The target is a helix-turn-helix transcriptional regulator from Acetobacteraceae, possibly just one domain of it: MSPVSLLSIREVASRVGLSSGYLRKLVIAQKFPAPSHRFGPRAVRWLDSDLEAWLKKNASKRGGPKDDERNKE

The starting design is an 89-residue minibinder: MAERIRRFLERKRRRVEEILRGDDENKEEELERIQEDLFGMFLRVRSSLASAGDAEEARELFREMERFFDLVQREIERVQEERRRRLLQ

Modelled complex:
């Protein structure tokens, strides 16, 4: 069972469709949850549950169903 | 603490200059490592202060770190774009 799965930055970035660098920028700006665990200077991890909570909270910001006008690129 | 962090930033700025001047095929990877180091230092400084930069000096350092982080991000994007153009050739 994985209710306490720890995710690397690469795993988190892949799940949200962002680059790792952009993800770090969001953390620094306090617009994305900070890692919950740090095992070394470059070894940081997020709890899967923290990511899911953040995604649910931000789901309303995408403006509903996929909208072609917003995603021309 | 401020002095140590500024020396850290100066070393990383010099490393970025070396990376950009070289023709290393791993430019993107090396720049990402710089961002990893900056990110780790940012987290450590926030944790050590117990509150996010209450002192004026801490706020100045966070701004310097954020500006440098953004500069490196822009350079990574330039390397990525150059690679895309070459593939289209």
């Amino acid at each position: 069972m994985s209710p306490v799965s720890l995710l690397s930055i690469r795993e988190v970035a892949s799940r949200v469709g962002l680059s790792s660098g952009y993800l770090r920028k969001l953390v620094i700006a306090q617009k994305f949850p900070a890692p919950s665990h740090r095992f070394g200077p470059r070894a940081v991890r997020w709890l899967d549950s923290d990511l899911e909570a953040w995604l649910k909270k931000n789901a309303s910001k995408r403006g509903g169903p996929k909208d072609d006008e917003r995603n021309k690129e | 603490m401020a002095e140590r962090i500024r020396r850290f930033l100066e070393r990383k700025r010099r490393r970025v200059e070396e990376i950009l001047r070289g023709d290393d095929e791993n430019k993107e990877e090396e720049l990402e490592r710089i961002q990893e180091d900056l990110f780790g230092m940012f987290l450590r400084v926030r944790s050590s202060l117990a509150s996010a930069g209450d002192a004026e000096e801490a706020r100045e350092l966070f701004r310097e770190m954020e500006r440098f982080f953004d500069l490196v991000q822009r350079e990574i994007e330039r390397v990525q774009e150059e690679r895309r153009r070459r593939l289209l050739q």

The site takes in a helical stretch of the target from Gly21 to Ala29, plus neighbouring loop and strand residues, including Pro35, Arg38, Arg42 and Val44. It mixes nonpolar side chains with positive charges, and the binder meets it with its second and third helices. Every structure and outcome here is a model's prediction, untested by experiment. Each step modifies the reference, meaning the best design so far, and is compared with it.

The first step is Leu43Trp, in the binder's second helix, where the leucine rests against target Pro35. By the model, the variant is far less likely to bind. It cannot be placed reliably on the target, perhaps because the indole is too large for the space.

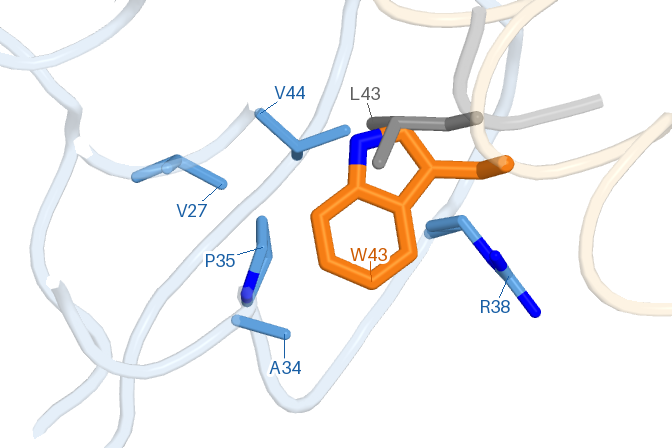
Leu43Trp near target Val27, Pro35 and Val44, with the old side chain gray, the new one orange and target residues blue. Throughout, dashed lines are the polar contacts of just the one model drawn; some don't hold up in repeat predictions, and the text doesn't count them.

Leu43Arg replaces the same Pro35 contact with a long, charged side chain. The predicted chance of binding falls sharply, and again the binder's position is uncertain. A positive charge is probably ill suited to a nonpolar spot on an already basic surface.

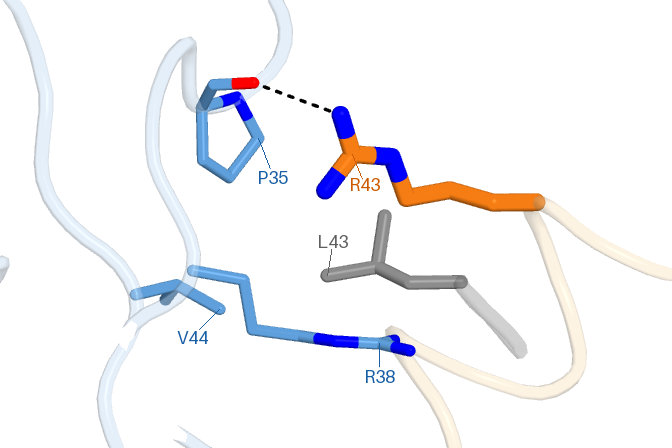
Leu43Arg with target Pro35, Arg38 and Val44.

Next come Phe42Tyr and Arg46Val, both in the second helix. The phenylalanine lies against target Ile28, while the arginine only grazes Val27 and Gln30. The model finds this pair less likely to bind and gives no dependable arrangement. Either the added hydroxyl or the shorter side chain at 46 could be responsible.

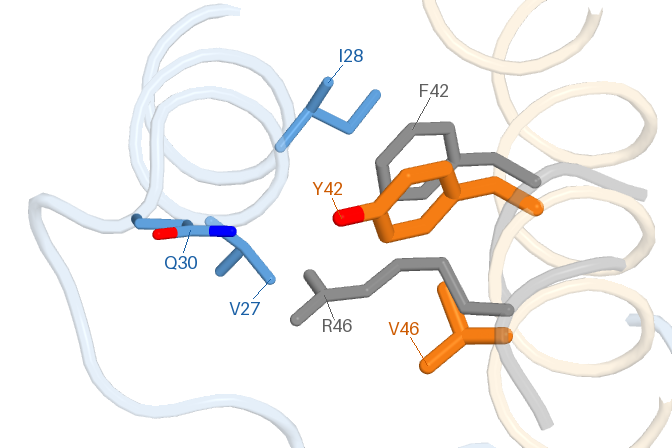
Phe42Tyr and Arg46Val beside target Val27, Ile28 and Gln30.

Phe39Asp with Leu43Thr alters the ring that covers target Arg24, Val27, Ile28 and Pro35, along with the leucine on Pro35. Binding becomes much less likely in the prediction, with no settled docking. Two small polar residues presumably cover this patch poorly, though their effects cannot be separated.

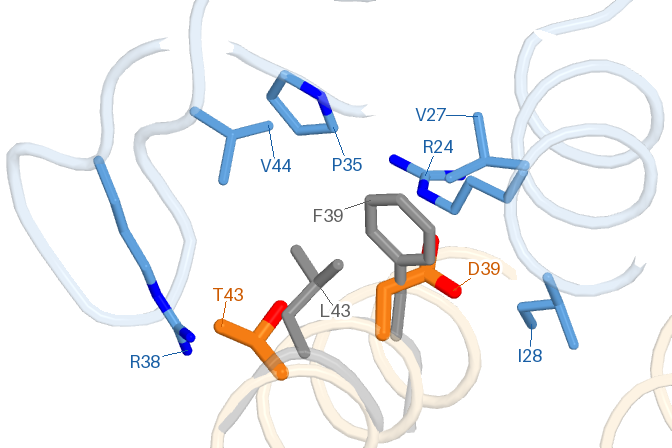
Phe39Asp and Leu43Thr, laid onto the earlier design's pose, with target Arg24, Val27, Ile28 and Pro35.

Gln35Glu puts a charge on a second-helix residue that only brushes target Gly21 and Arg24. This design is more likely to bind, by the model, and becomes the reference. Glu35 lies along Arg24 and forms a salt bridge with it, while binder Gln73 gains a hydrogen bond to the Gly21 backbone. The likely benefit is charge pairing with almost no change in shape.

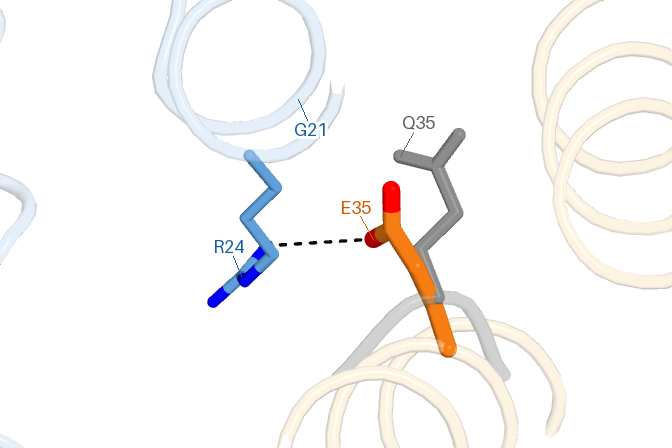
Gln35Glu beside target Gly21 and Arg24.

The next step combines Val16Asn, at a first-helix position with no steady target contact, and Gln73Phe, which replaces the third-helix residue making that hydrogen bond. The model rates binding as more likely, so both are carried forward. Phe73 spreads over target Gly21, Tyr22 and Lys25, and binder Arg46 now reaches Gln30. Glycine leaves room for a ring to lie close against a helix, which may explain the gain, though Asn16, still without contacts, could contribute indirectly.

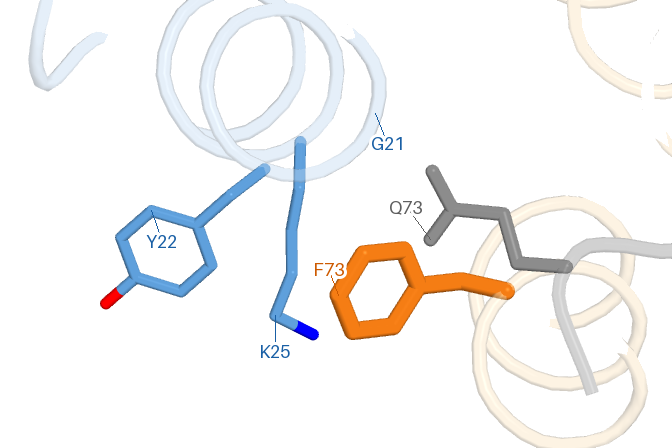
Gln73Phe with target Gly21, Tyr22 and Lys25.

Gly40Leu, Ile76Val and Gln80Lys arrive together. The glycine takes part in a backbone hydrogen bond with target Arg38; the other two, in the third helix, make no lasting target contact. Predicted binding becomes more likely, and all three enter the reference. The Arg38 bond is gone, but Leu40 sits against target Arg42 and Val44, and binder Glu36 now leans on Arg24. Leucine adds nonpolar surface and favors a helix more than glycine does, a plausible explanation, although it is not tested alone.

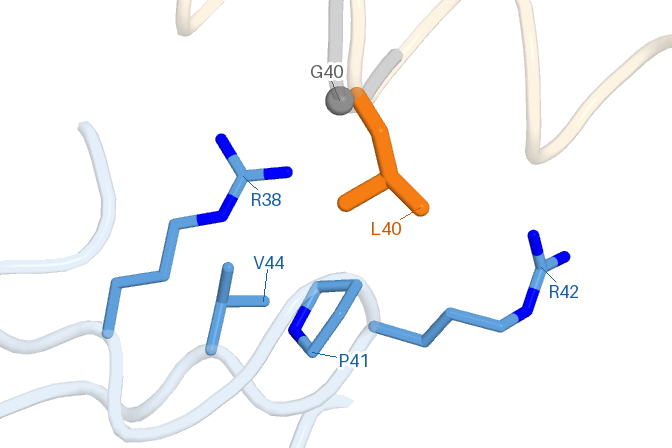
Gly40Leu among target Arg38, Pro41, Arg42 and Val44.

Leu43Tyr tries a phenol ring in place of the leucine touching target Pro35. The result is far less likely to bind, by the model, and is dropped. Tyr43 contacts Ala34 instead of Pro35. Taken with tryptophan and arginine, this suggests that the position wants a compact, nonpolar side chain.

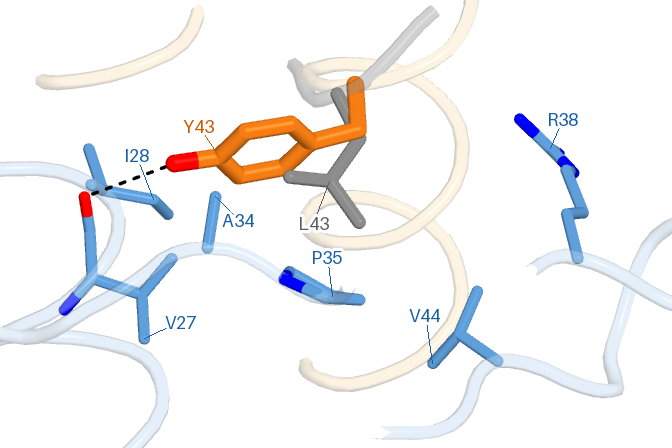
Leu43Tyr with target Val27, Ala34, Pro35 and Val44.

Ile19Val changes a first-helix residue with no regular target contact, and Arg44Glu reverses a second-helix charge that just skims target Arg38. The modelled likelihood of binding is about the same, and the reference stays. Glu44 is no more engaged than the arginine was, so it is probably too peripheral to profit from the opposite charge.

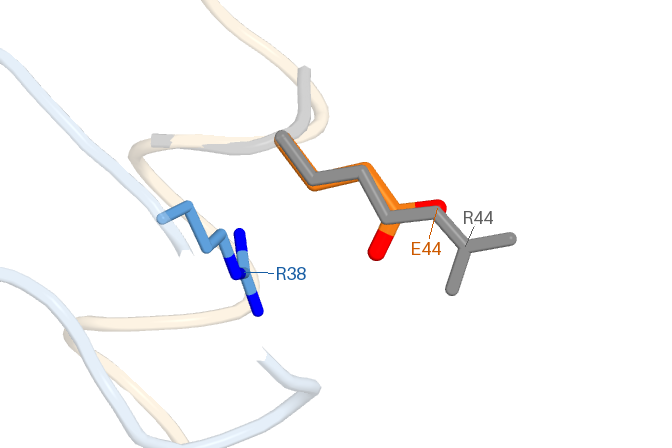
Arg44Glu near target Arg38.

Arg78Ile replaces a third-helix residue that has no steady contact with the target. The model sees essentially no difference, and the replacement is not kept. The isoleucine also stays clear of the interface, which presumably explains the indifference.

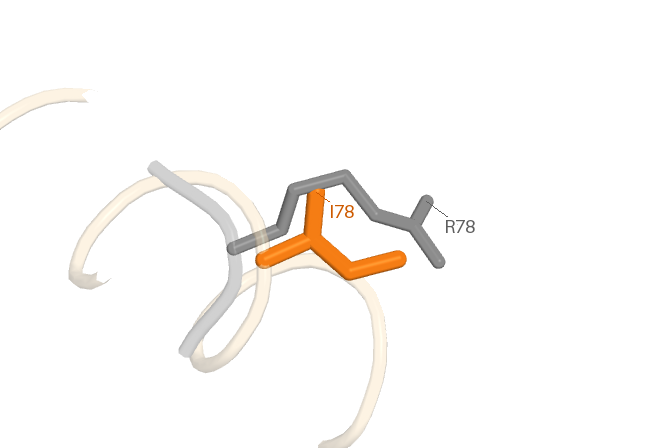
Arg78Ile, with no target residue close enough to be drawn.

Phe42Ile swaps the ring against target Ile28 for a branched aliphatic group. The variant is about as likely to bind as the reference, by the model, and Phe42 stays. Ile42 preserves the Ile28 contact, so aromatic character seems unnecessary here.

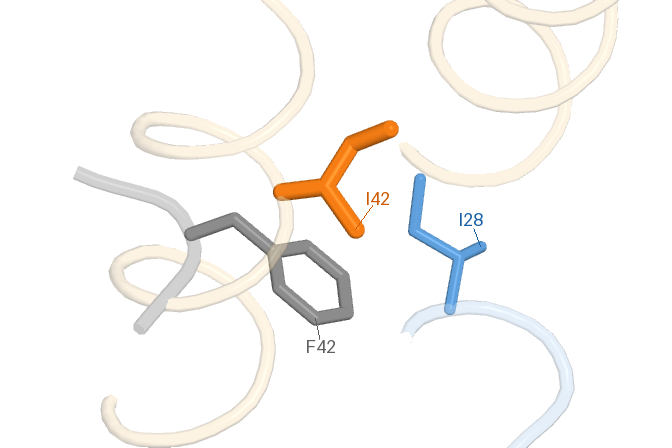
Phe42Ile against target Ile28.

Glu35Asp, Glu36Ser and Arg46Lys shorten three second-helix side chains. Both glutamates form salt bridges with target Arg24, Glu36 also pairs with Arg42, and Arg46 now hydrogen-bonds to the Ile28 backbone. The model judges the variant much less likely to bind. Asp35 hardly reaches Arg24, Ser36 only brushes the two arginines, and Lys46 just grazes Gln30. Losing these salt bridges and the hydrogen bond is the probable cause, with no way to apportion it.

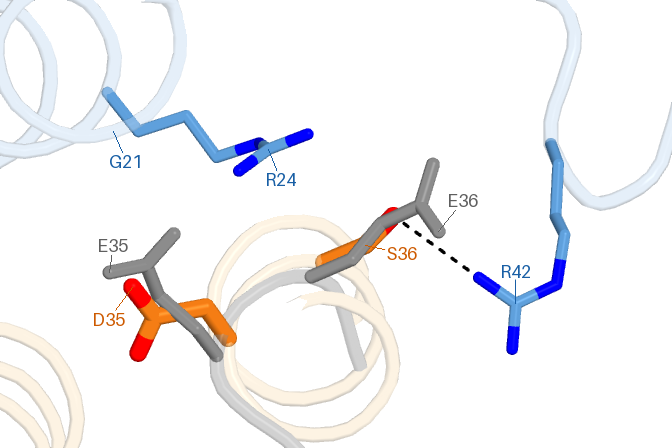
Glu36Ser and Glu35Asp with target Gly21, Arg24 and Arg42.

Another step joins Glu36Trp, Phe39Glu and Arg44Trp. Glu36 bridges target Arg24 and Arg42, Phe39 now nestles among Arg24, Val27, Ile28 and Trp46, and Arg44 lightly touches Arg38. Binding is predicted to be far less likely, and no trustworthy complex emerges. Removing a bridging acid while putting a charge on the nonpolar patch could account for this, and the two bulky rings may add to it.

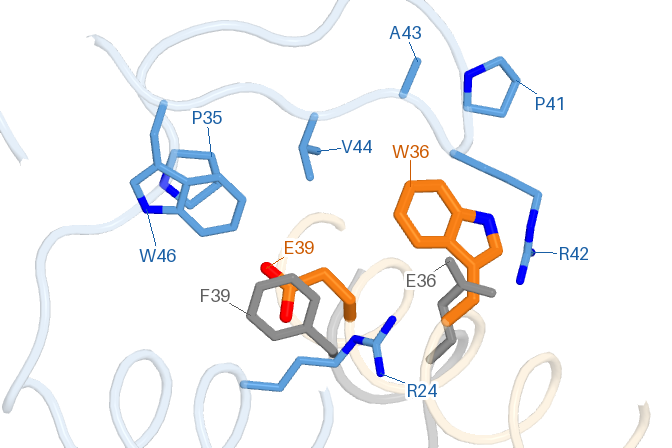
Phe39Glu and Glu36Trp, laid onto the earlier design's pose, with target Arg24, Arg42, Val44 and Trp46.

Phe42Ile returns alongside Phe69Lys. Phe42 touches target Ile28, and Phe69, in the third helix, lies across Arg24, Lys25 and Ile28. By the model, this combination is less likely to bind. Both new residues contact Ile28, but Lys69 gives up Arg24 and Lys25. Elsewhere on the binder, Glu36 loses both salt bridges, Glu66 leaves Ile28, Leu43 picks up Val27, and Lys12 comes near the like-charged target Arg42. Since Phe42Ile alone made little difference, suspicion falls on Lys69, a positive charge beside two others.

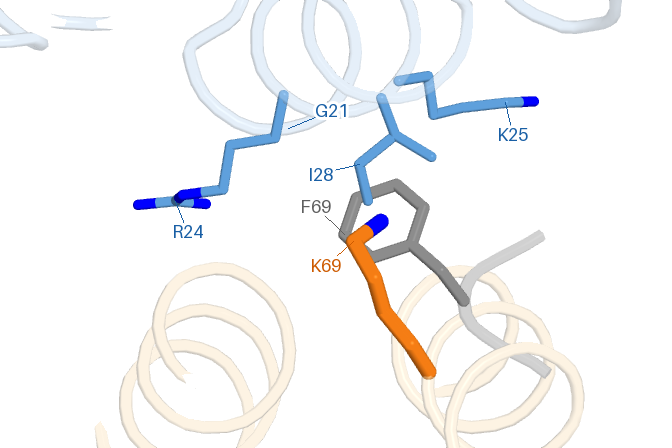
Phe69Lys with target Arg24, Lys25 and Ile28.

Phe39Asp, Leu43Tyr and Phe69Asp change both rings flanking target Arg24 and Ile28, plus the leucine on Pro35. The chance of binding drops steeply in the model, which cannot position the binder with confidence. Leu43Tyr was already very costly alone, so the aspartates' share is unknown, but their favorable charge does not rescue it.

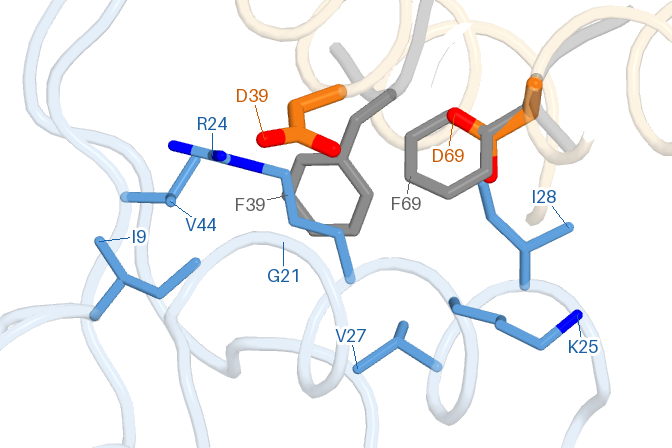
Phe39Asp and Phe69Asp, laid onto the earlier design's pose, with target Arg24, Lys25, Val27 and Ile28.

Asp24Ser changes a binder loop residue with no persistent target contact. Binding is predicted to be neither more nor less likely to any clear degree, and the reference stands. The serine makes no steady contact either, consistent with a loop that plays little part in recognition.

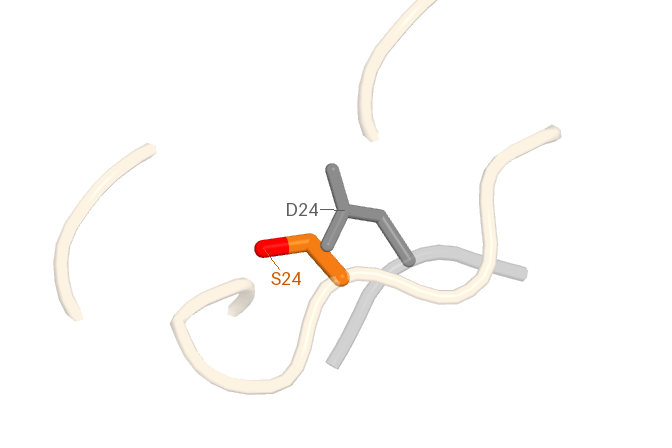
Asp24Ser, with no target residue near enough to be drawn.

The best design overall carries Val16Asn, Gln35Glu, Gly40Leu, Gln73Phe, Ile76Val and Gln80Lys. By the model, it is far more likely to bind than the starting design, and its interface is confidently predicted: MAERIRRFLERKRRRNEEILRGDDENKEEELERIEEDLFLMFLRVRSSLASAGDAEEARELFREMERFFDLVFREVERVKEERRRRLLQ

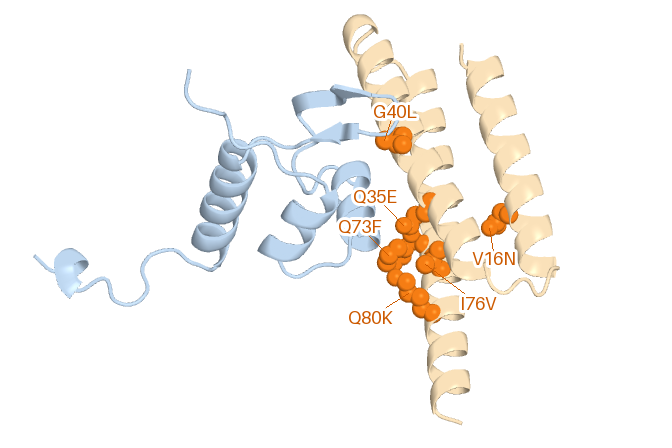
The final complex, with the target pale blue, the binder pale orange and side chains that differ from the start as orange spheres.

For this target, the predictions favor a nonpolar centre bordered by acids. Binder Phe39 and Phe69 cover the area around target Ile28 and Arg24, Leu43 meets Pro35, and position 42 accepts phenylalanine or isoleucine against Ile28. Leu40 extends the contact to target Arg42 and Val44, and Phe73 to Gly21, Tyr22 and Lys25, though each arrived with other replacements. At the rim, binder Glu35 and Glu36 pair with target Arg24, Glu36 and Asp37 with Arg42, and Asp70 with Lys25, while Arg46 bonds to the Ile28 backbone.

The predictions argue against aromatic or charged residues at binder position 43 and, on evidence from combined replacements, against charges at 39 or 69 and shortening the polar side chains at 35, 36 and 46 together. Replacements tried only at or beyond the edge of the interface make little predicted difference.